The target was the DUF721 domain-containing protein from Candidatus Amoebophilus.

Target sequence: MYHREPTAINQLVKKLIEQSPHRHKLEEASIIDAWYRIMPTIVKRRTEQIYVRQNKVFVKLNSAPLRQELQNTKHQILKMLQPYVIDYTIVDILFTV

Starting nanobody, numbered sequentially along the chain: EVQLVESGGGLVQTGGSLRLSCTASGSISRFSLLGWYRQVPGTQYELVAGIISPDDIDYEDSVKGRFTISRDNAKNTLYLQMNSLKPEDTGMYYCAGFNLRLMKSSWGQGTQVTVSS

In silico complex, binder last:
Amino acid sequence: MYHREPTAINQLVKKLIEQSPHRHKLEEASIIDAWYRIMPTIVKRRTEQIYVRQNKVFVKLNSAPLRQELQNTKHQILKMLQPYVIDYTIVDILFTV
Amino acid sequence: EVQLVESGGGLVQTGGSLRLSCTASGSISRFSLLGWYRQVPGTQYELVAGIISPDDIDYEDSVKGRFTISRDNAKNTLYLQMNSLKPEDTGMYYCAGFNLRLMKSSWGQGTQVTVSS
């Protein structure tokens, strides 16, 4: 069980991220890391590709039934991913096969 | 709040078979994902077998062809048939279910499998 959500990012780390000239890339990487941190192993093994573009997360899966299940729960997934970023709004998550 | 209880572990000789059972206190159909995991002391948990759908099942490479995962929704039970057991299969075996709608997991307490040479 994880139990250090956004509060695990301290003020110094937050300040360093906000001042980085590559802030968007760091936030996008944090979202991808969060996906692999929060998802069960079965989902991780079926994740073929994940990337962030224009504040949207794109996940390609090699399982149609899994894609459907994740699509049906995307609102909860978005809520669970948002705390892993500081000054970045994830506007949608899209699941494909 | 669904509880999972494993049974069927024990001591068996190399080449032997065991059938693990995992019974749920509620409907097993509420889980989007079901699986068996194992851990050798001092190591990470590894997925042994997982069910995404009746036609979409994952097996860890080292168990393919020897282990079979299945489920019986009427009995609220998940099974792992383990054939051609090897000493490397020794470990604590856990049943786990994941509810993707709630993003919550349920884990059993584990059942020990020991394969002697």

All structures and binding effects here came from computation, and none was tested experimentally.

In round one, introducing p.Leu33Lys+p.Asp56Gly+p.Asp58Gln into the binder sharply lowered its predicted affinity. Leu33, in CDR1, had rested against target Ile42, while the CDR2 aspartates 56 and 58 had formed salt bridges with target Arg46 and Arg45, respectively. The variant could not be placed reliably, plausibly because it put a charge beside a hydrophobic residue while removing the arginines' partners.

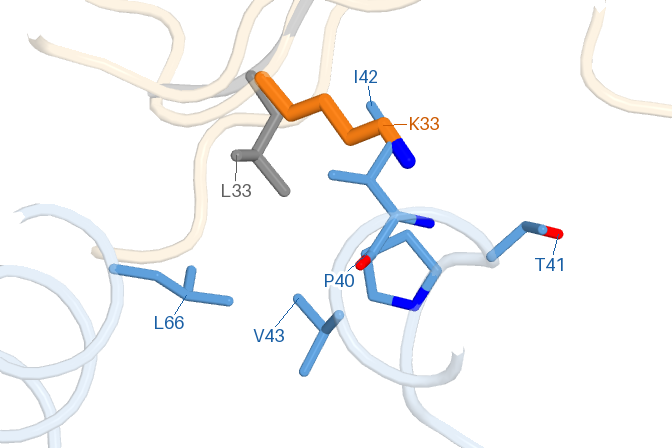
The p.Leu33Lys replacement, laid onto the earlier pose near target Pro40 and Ile42, with the old side chain gray, the new one orange and target residues blue. The close-ups each come from a single predicted structure, whose polar contacts are dashed; the text goes by what most predictions agree on, which may be fewer bonds.

In round two, p.Leu33Ile+p.Met103Ile+p.Ser105Thr was expected to weaken the complex greatly. Ile33 still met target Ile42, and binder position 105 made no lasting contact either way. But Met103, in CDR3, had spanned target Met39, Gln76 and Met80, and isoleucine kept only Met80. The shorter, branched side chain may have lacked the reach, although contacts also shifted elsewhere.

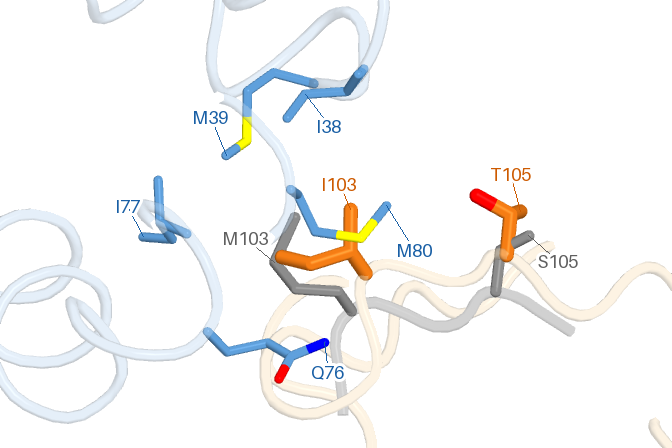
The p.Met103Ile and p.Ser105Thr replacements, with target Met39, Gln76 and Met80.

In round three, the p.Leu33Glu+p.Ile52Asn+p.Arg101Ile variant's computed affinity fell steeply. Binder Arg101 had only grazed the target, but Ile52, in CDR2, had nestled among target Ile42, Arg46, Pro65 and Leu66. No dependable pose emerged. Making both 33 and 52 polar probably deprived target Ile42 of its hydrophobic cover.

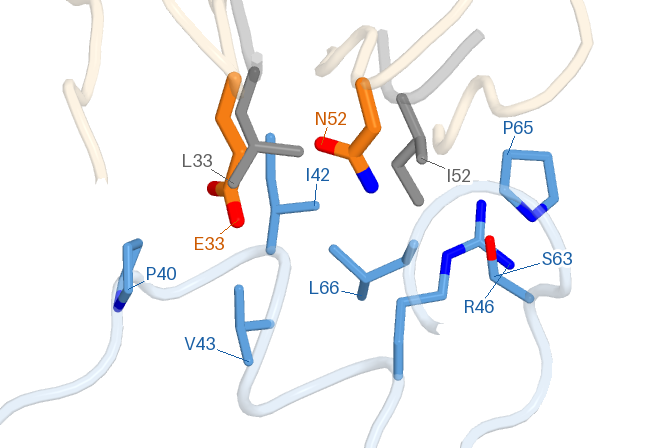
The p.Ile52Asn and p.Leu33Glu replacements, with target Ile42, Arg46, Pro65 and Leu66.

Swapped into the best design so far in round four, p.Ser53Glu+p.Tyr59Glu+p.Met103Leu severely impaired modelled binding. Binder Ser53 had lain against target Pro65, and Tyr59 had brushed target Arg45. With two new charges in CDR2 and a branched residue replacing the flexible Met103, the binder's position became uncertain, and the cause could not be singled out.

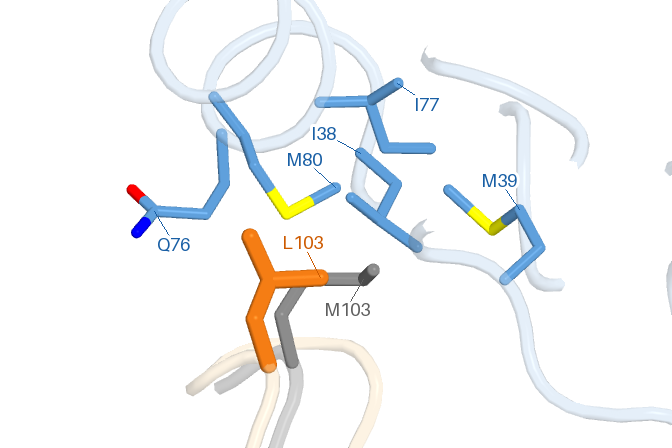
The p.Met103Leu replacement, with target Met39, Gln76 and Met80.

In round five, the p.Leu33Tyr+p.Leu34Gln+p.Arg101Lys change badly hurt predicted binding. Binder Leu34 and Arg101 had been marginal at the interface, and the variant had no convincing pose. Tyrosine may have been too bulky beside target Ile42, or glutamine may have unsettled the nanobody's own core.

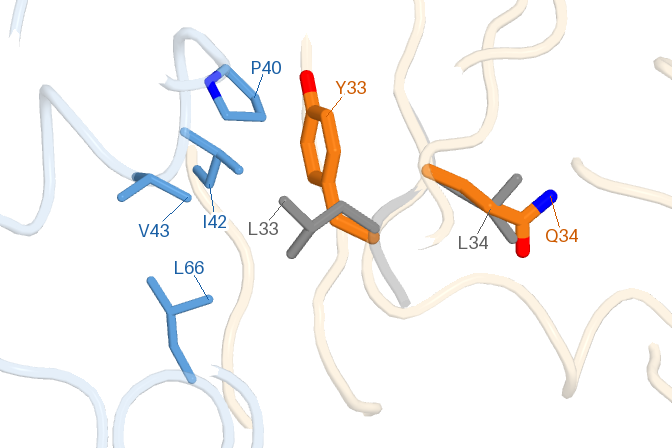
The p.Leu33Tyr and p.Leu34Gln replacements, with target Pro40, Ile42, Val43 and Leu66.

For round six, p.Leu34Val+p.Tyr59Asn+p.Leu102Pro, the computed verdict was strongly destabilizing for binding. These binder residues had only skimmed target Ile42, Arg45 and Gln76, respectively, so the contacts did not explain why the pose became unreliable. Proline restricts the backbone and might have distorted CDR3. The starting nanobody remained the best design so far.

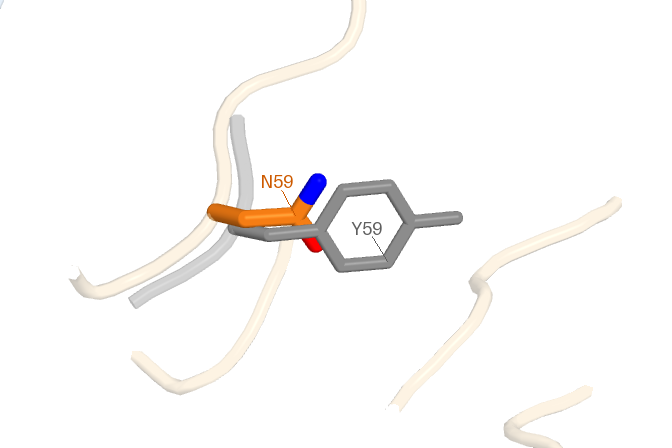
The p.Tyr59Asn replacement, with no target residue close enough to be drawn.

In round seven, introducing p.Ile57Lys+p.Leu100Phe raised the predicted affinity. Leu100, in CDR3, had touched target Leu70 and made a backbone hydrogen bond to Thr73. Phenylalanine gave up that bond but lay across target Val43, Leu66, Glu69, Leu70 and Thr73, suggesting that its ring filled a largely hydrophobic hollow between helices. Binder position 57, previously just near target Arg46, gained a backbone hydrogen bond to it, and binder Met103 added target Ile77. Both replacements were carried forward.

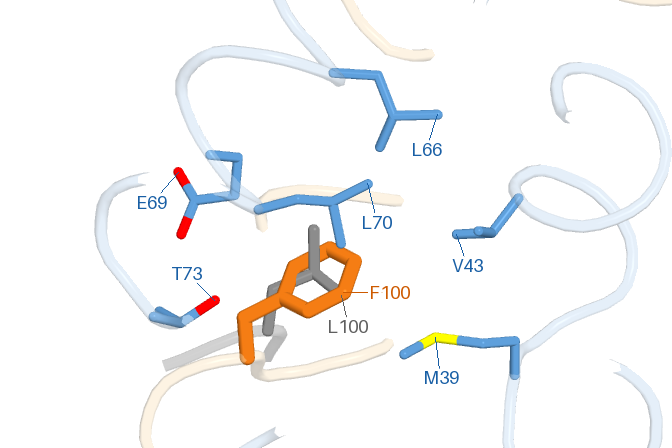
The p.Leu100Phe replacement, with target Val43, Leu66, Glu69, Leu70 and Thr73.

In round eight, p.Leu33Ile+p.Leu34Met+p.Tyr59Leu was expected to strengthen the complex. Ile33 kept target Ile42 and added Pro40, perhaps a snugger hydrophobic fit. Binder positions 34 and 59 stayed peripheral, while Asp58 moved its salt bridge from target Arg45 to Arg46. All three replacements were kept. Ile33 had also appeared in round two, a reminder that a combination's outcome need not describe each member.

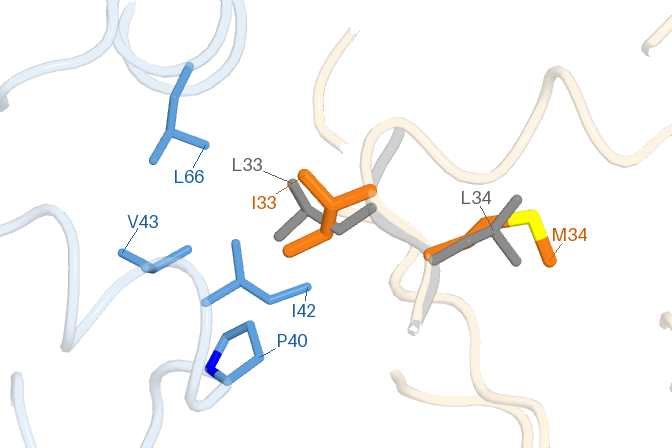
The p.Leu33Ile and p.Leu34Met replacements, with target Pro40 and Ile42.

In round nine, the p.Ile51Leu+p.Asp58Asn variant's modelled affinity decreased. Binder position 51 hardly met target Ile42 before or after. Asparagine resembles aspartate in shape but has no charge, and the salt bridge from 58 to target Arg46 gave way to faint contact with Arg45 and Arg46. That lost charge was the likelier explanation.

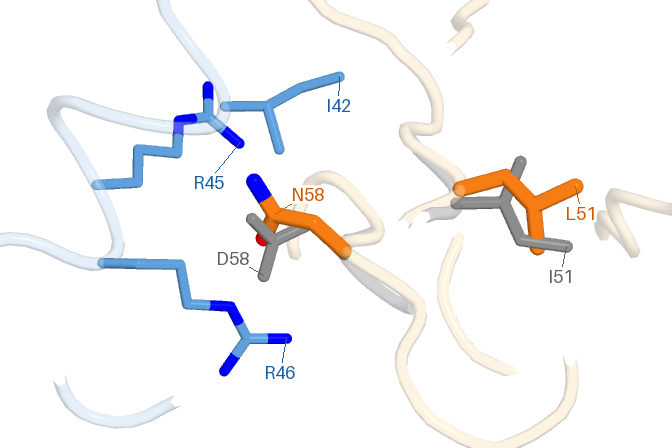
The p.Asp58Asn and p.Ile51Leu replacements, with target Ile42, Arg45 and Arg46.

Swapped into the best design so far in round ten, p.Gly50Ile+p.Asp58Trp+p.Met103Phe greatly impaired predicted binding. Binder Gly50 had sat at the edge of target Ile42, Asp58 had paired with target Arg46, and Met103 had fitted along the target's Gln76 to Met80 stretch. No trustworthy pose remained. Each replacement added bulk, so crowding may have compounded the loss of charge.

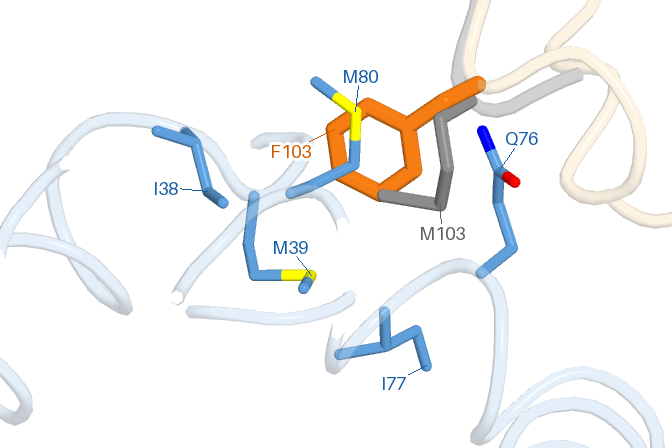
The p.Met103Phe replacement, with target Met39, Gln76, Ile77 and Met80.

In round eleven, the p.Ser32Tyr+p.Phe100Leu change hurt computed binding considerably. Ser32, in CDR1, had hydrogen-bonded to target Glu69, whereas tyrosine found no stable contact. Leu100 retained target Glu69 and Leu70 but lost Val43, Leu66 and Thr73, and the binder's framework Leu47 slipped off target Ile42 and Arg45. The smaller residue at 100 apparently left the hollow underfilled, though Tyr32 may have contributed.

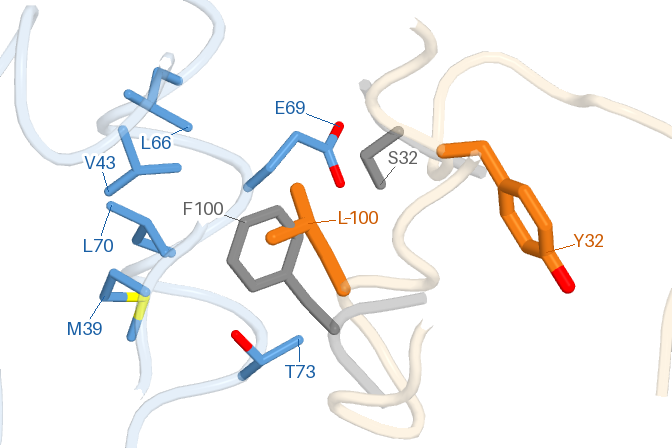
The p.Phe100Leu and p.Ser32Tyr replacements, with target Val43, Leu66, Glu69 and Leu70.

For round twelve, p.Asp58Arg+p.Phe100Arg+p.Arg101His, the prediction was a major destabilization of binding. No reliable pose was found. Arginine at 58 would have faced target Arg46 with a like charge, and arginine at 100 would have brought charge among target Val43, Leu66 and Leu70. Either seemed more damaging than replacing the peripheral binder Arg101.

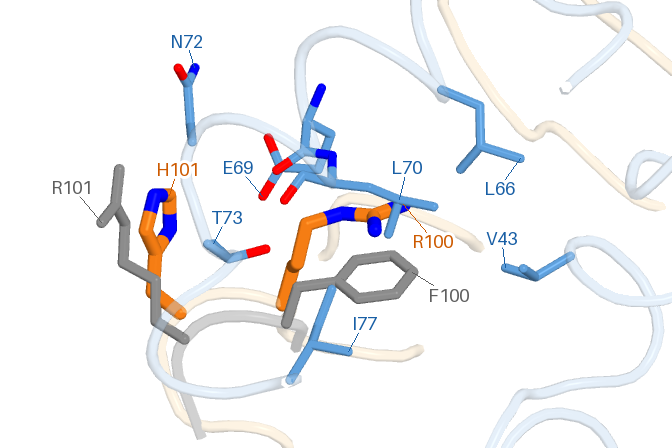
The p.Phe100Arg and p.Arg101His replacements, laid onto the earlier pose near target Leu66, Glu69, Leu70 and Thr73.

In round thirteen, introducing p.Ser32Phe+p.Phe98His+p.Leu102Thr raised the binder's predicted affinity. Phe32 traded serine's hydrogen bond for packing against target Pro65 as well as Glu69, while binder Ile52 let go of Pro65 and binder Leu47 of target Arg45. In CDR3, His98 met target Pro40 as phenylalanine had, and position 102 stayed clear of the interface. The new ring at 32 may have helped, but tyrosine had found no such contact in round eleven, so a ring alone was no guarantee. All three replacements were carried forward.

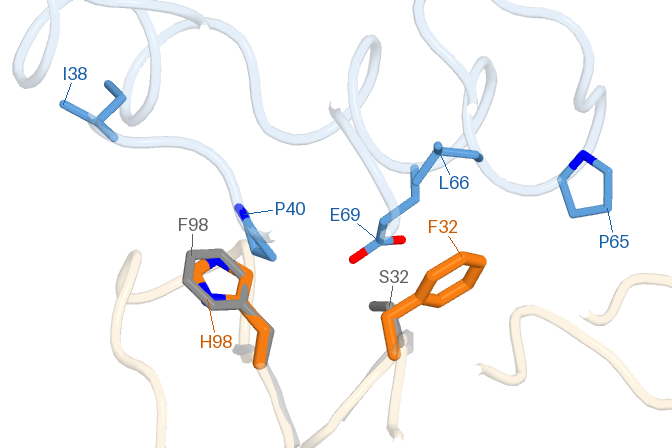
The p.Ser32Phe and p.Phe98His replacements, with target Pro40, Pro65 and Glu69.

In round fourteen, p.Ile52Leu+p.Phe100His was expected to weaken the complex drastically. Binder Ile52 and Phe100 had both leaned on target Leu66, and the variant could not be positioned with confidence. Histidine is smaller and more polar than phenylalanine, so it probably suited the hollow poorly, while leucine's different branching may have fitted less well between target Ile42 and Arg46.

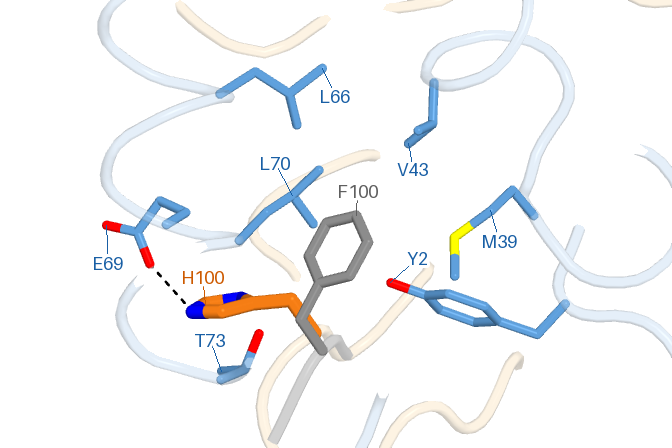
The p.Phe100His replacement, with target Val43, Leu66, Leu70 and Thr73.

In round fifteen, the p.Lys57Pro+p.His98Phe+p.Phe100Leu variant's predicted affinity dropped sharply. Proline, which has no backbone amide hydrogen, lost the bond from 57 to target Arg46. Phe98 kept target Pro40. Leu100 recovered its backbone bond to target Thr73 but packed only against Glu69. Other contacts loosened, including binder Asp56's hydrogen bond to target Ser63, and new salt bridges from binder Asp58 and Glu60 to target Arg45 evidently did not compensate.

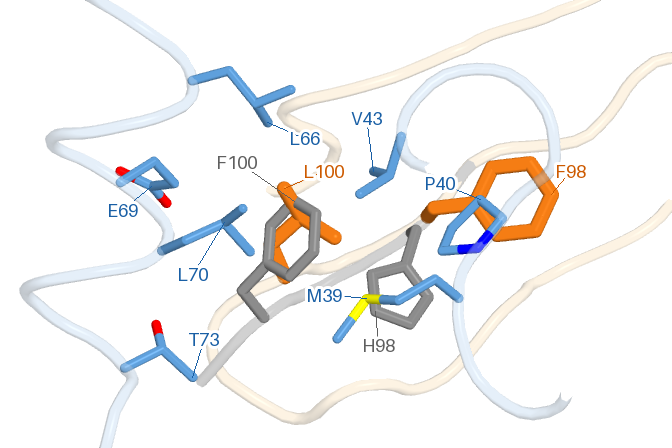
The p.Phe100Leu and p.His98Phe replacements, with target Pro40, Leu66, Glu69 and Thr73.

Swapped into the best design so far in round sixteen, p.Lys57Arg+p.Arg101Ile impaired modelled binding. Arg57 preserved the backbone bond to target Arg46, and binder Asp58 even gained a salt bridge to target Arg45. Ile101 lost arginine's glancing contacts with target Glu69 and Asn72. A positive charge near Glu69 might have been useful, but the contacts offered no clear explanation.

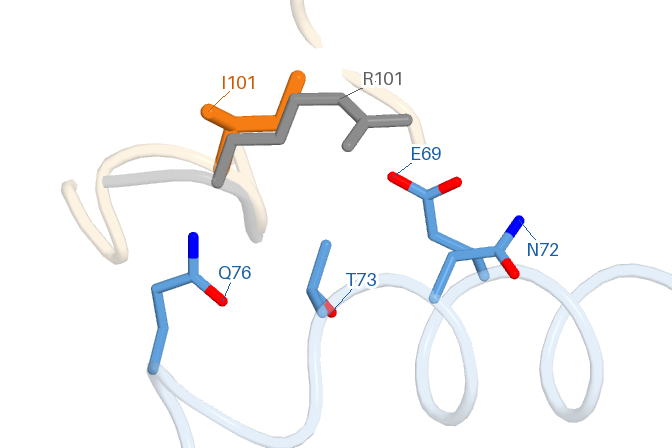
The p.Arg101Ile replacement, with target Glu69, Asn72, Thr73 and Gln76.

In round seventeen, the p.Phe32Trp+p.Ile52Leu+p.Asp58Ala change severely hurt predicted binding. It enlarged the ring beside target Pro65, reshaped the side chain against target Ile42 and Leu66, and removed an acidic partner of target Arg46. No credible pose resulted, and any of the three could have been responsible.

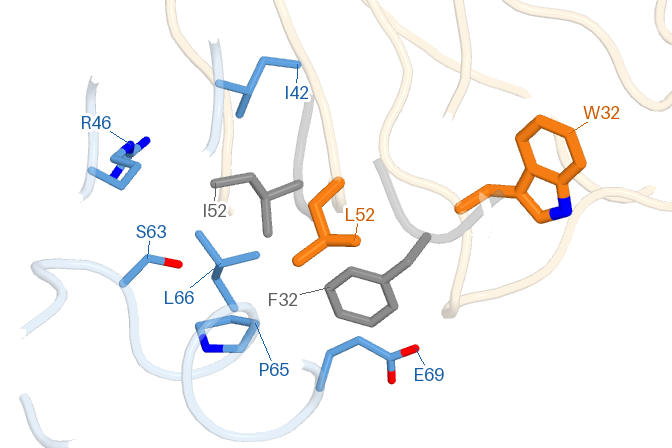
The p.Ile52Leu and p.Phe32Trp replacements, laid onto the earlier pose near target Ile42, Pro65, Leu66 and Glu69.

The best design overall came from round thirteen and included the replacements from rounds seven and eight. It had a confidently modelled interface and was predicted to bind far better than the starting nanobody.

Final sequence: EVQLVESGGGLVQTGGSLRLSCTASGSISRFFIMGWYRQVPGTQYELVAGIISPDDKDLEDSVKGRFTISRDNAKNTLYLQMNSLKPEDTGMYYCAGHNFRTMKSSWGQGTQVTVSS

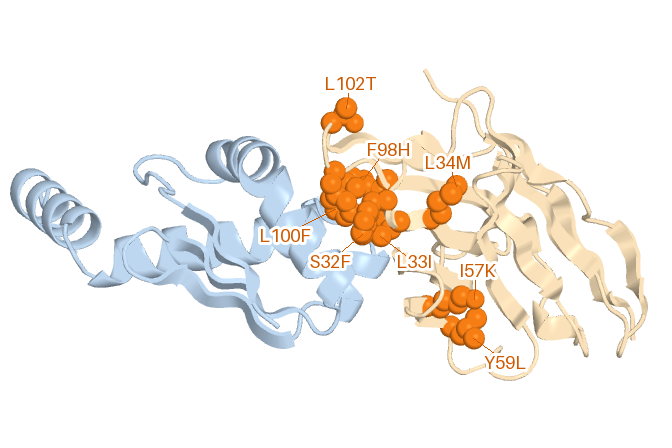
The final complex, with the target pale blue, the binder pale orange and side chains that differ from the start as orange spheres.

So what did this target want? Replacements always came in groups, so the preferences at individual positions remained inferences. The predictions favored closely fitted hydrophobic side chains: phenylalanine at binder position 100 against target Val43, Leu66 and Leu70; isoleucines at 33 and 52, with framework Leu47, around target Ile42; and a flexible methionine at 103 reaching target Met39, Gln76, Ile77 and Met80. They also favored phenylalanine at 32 beside target Pro65 and Glu69, and accepted histidine at 98 against target Pro40. At target Arg46, they favored binder aspartates at 56 and 58, with a backbone hydrogen bond from Lys57.

The predictions went against designs with charge or extra bulk at binder position 33, a smaller or polar residue at 100, proline at 57 or 102, or no acid at 58. Even conservative replacements of binder Ile52 and Met103 appeared only in designs predicted to bind far worse.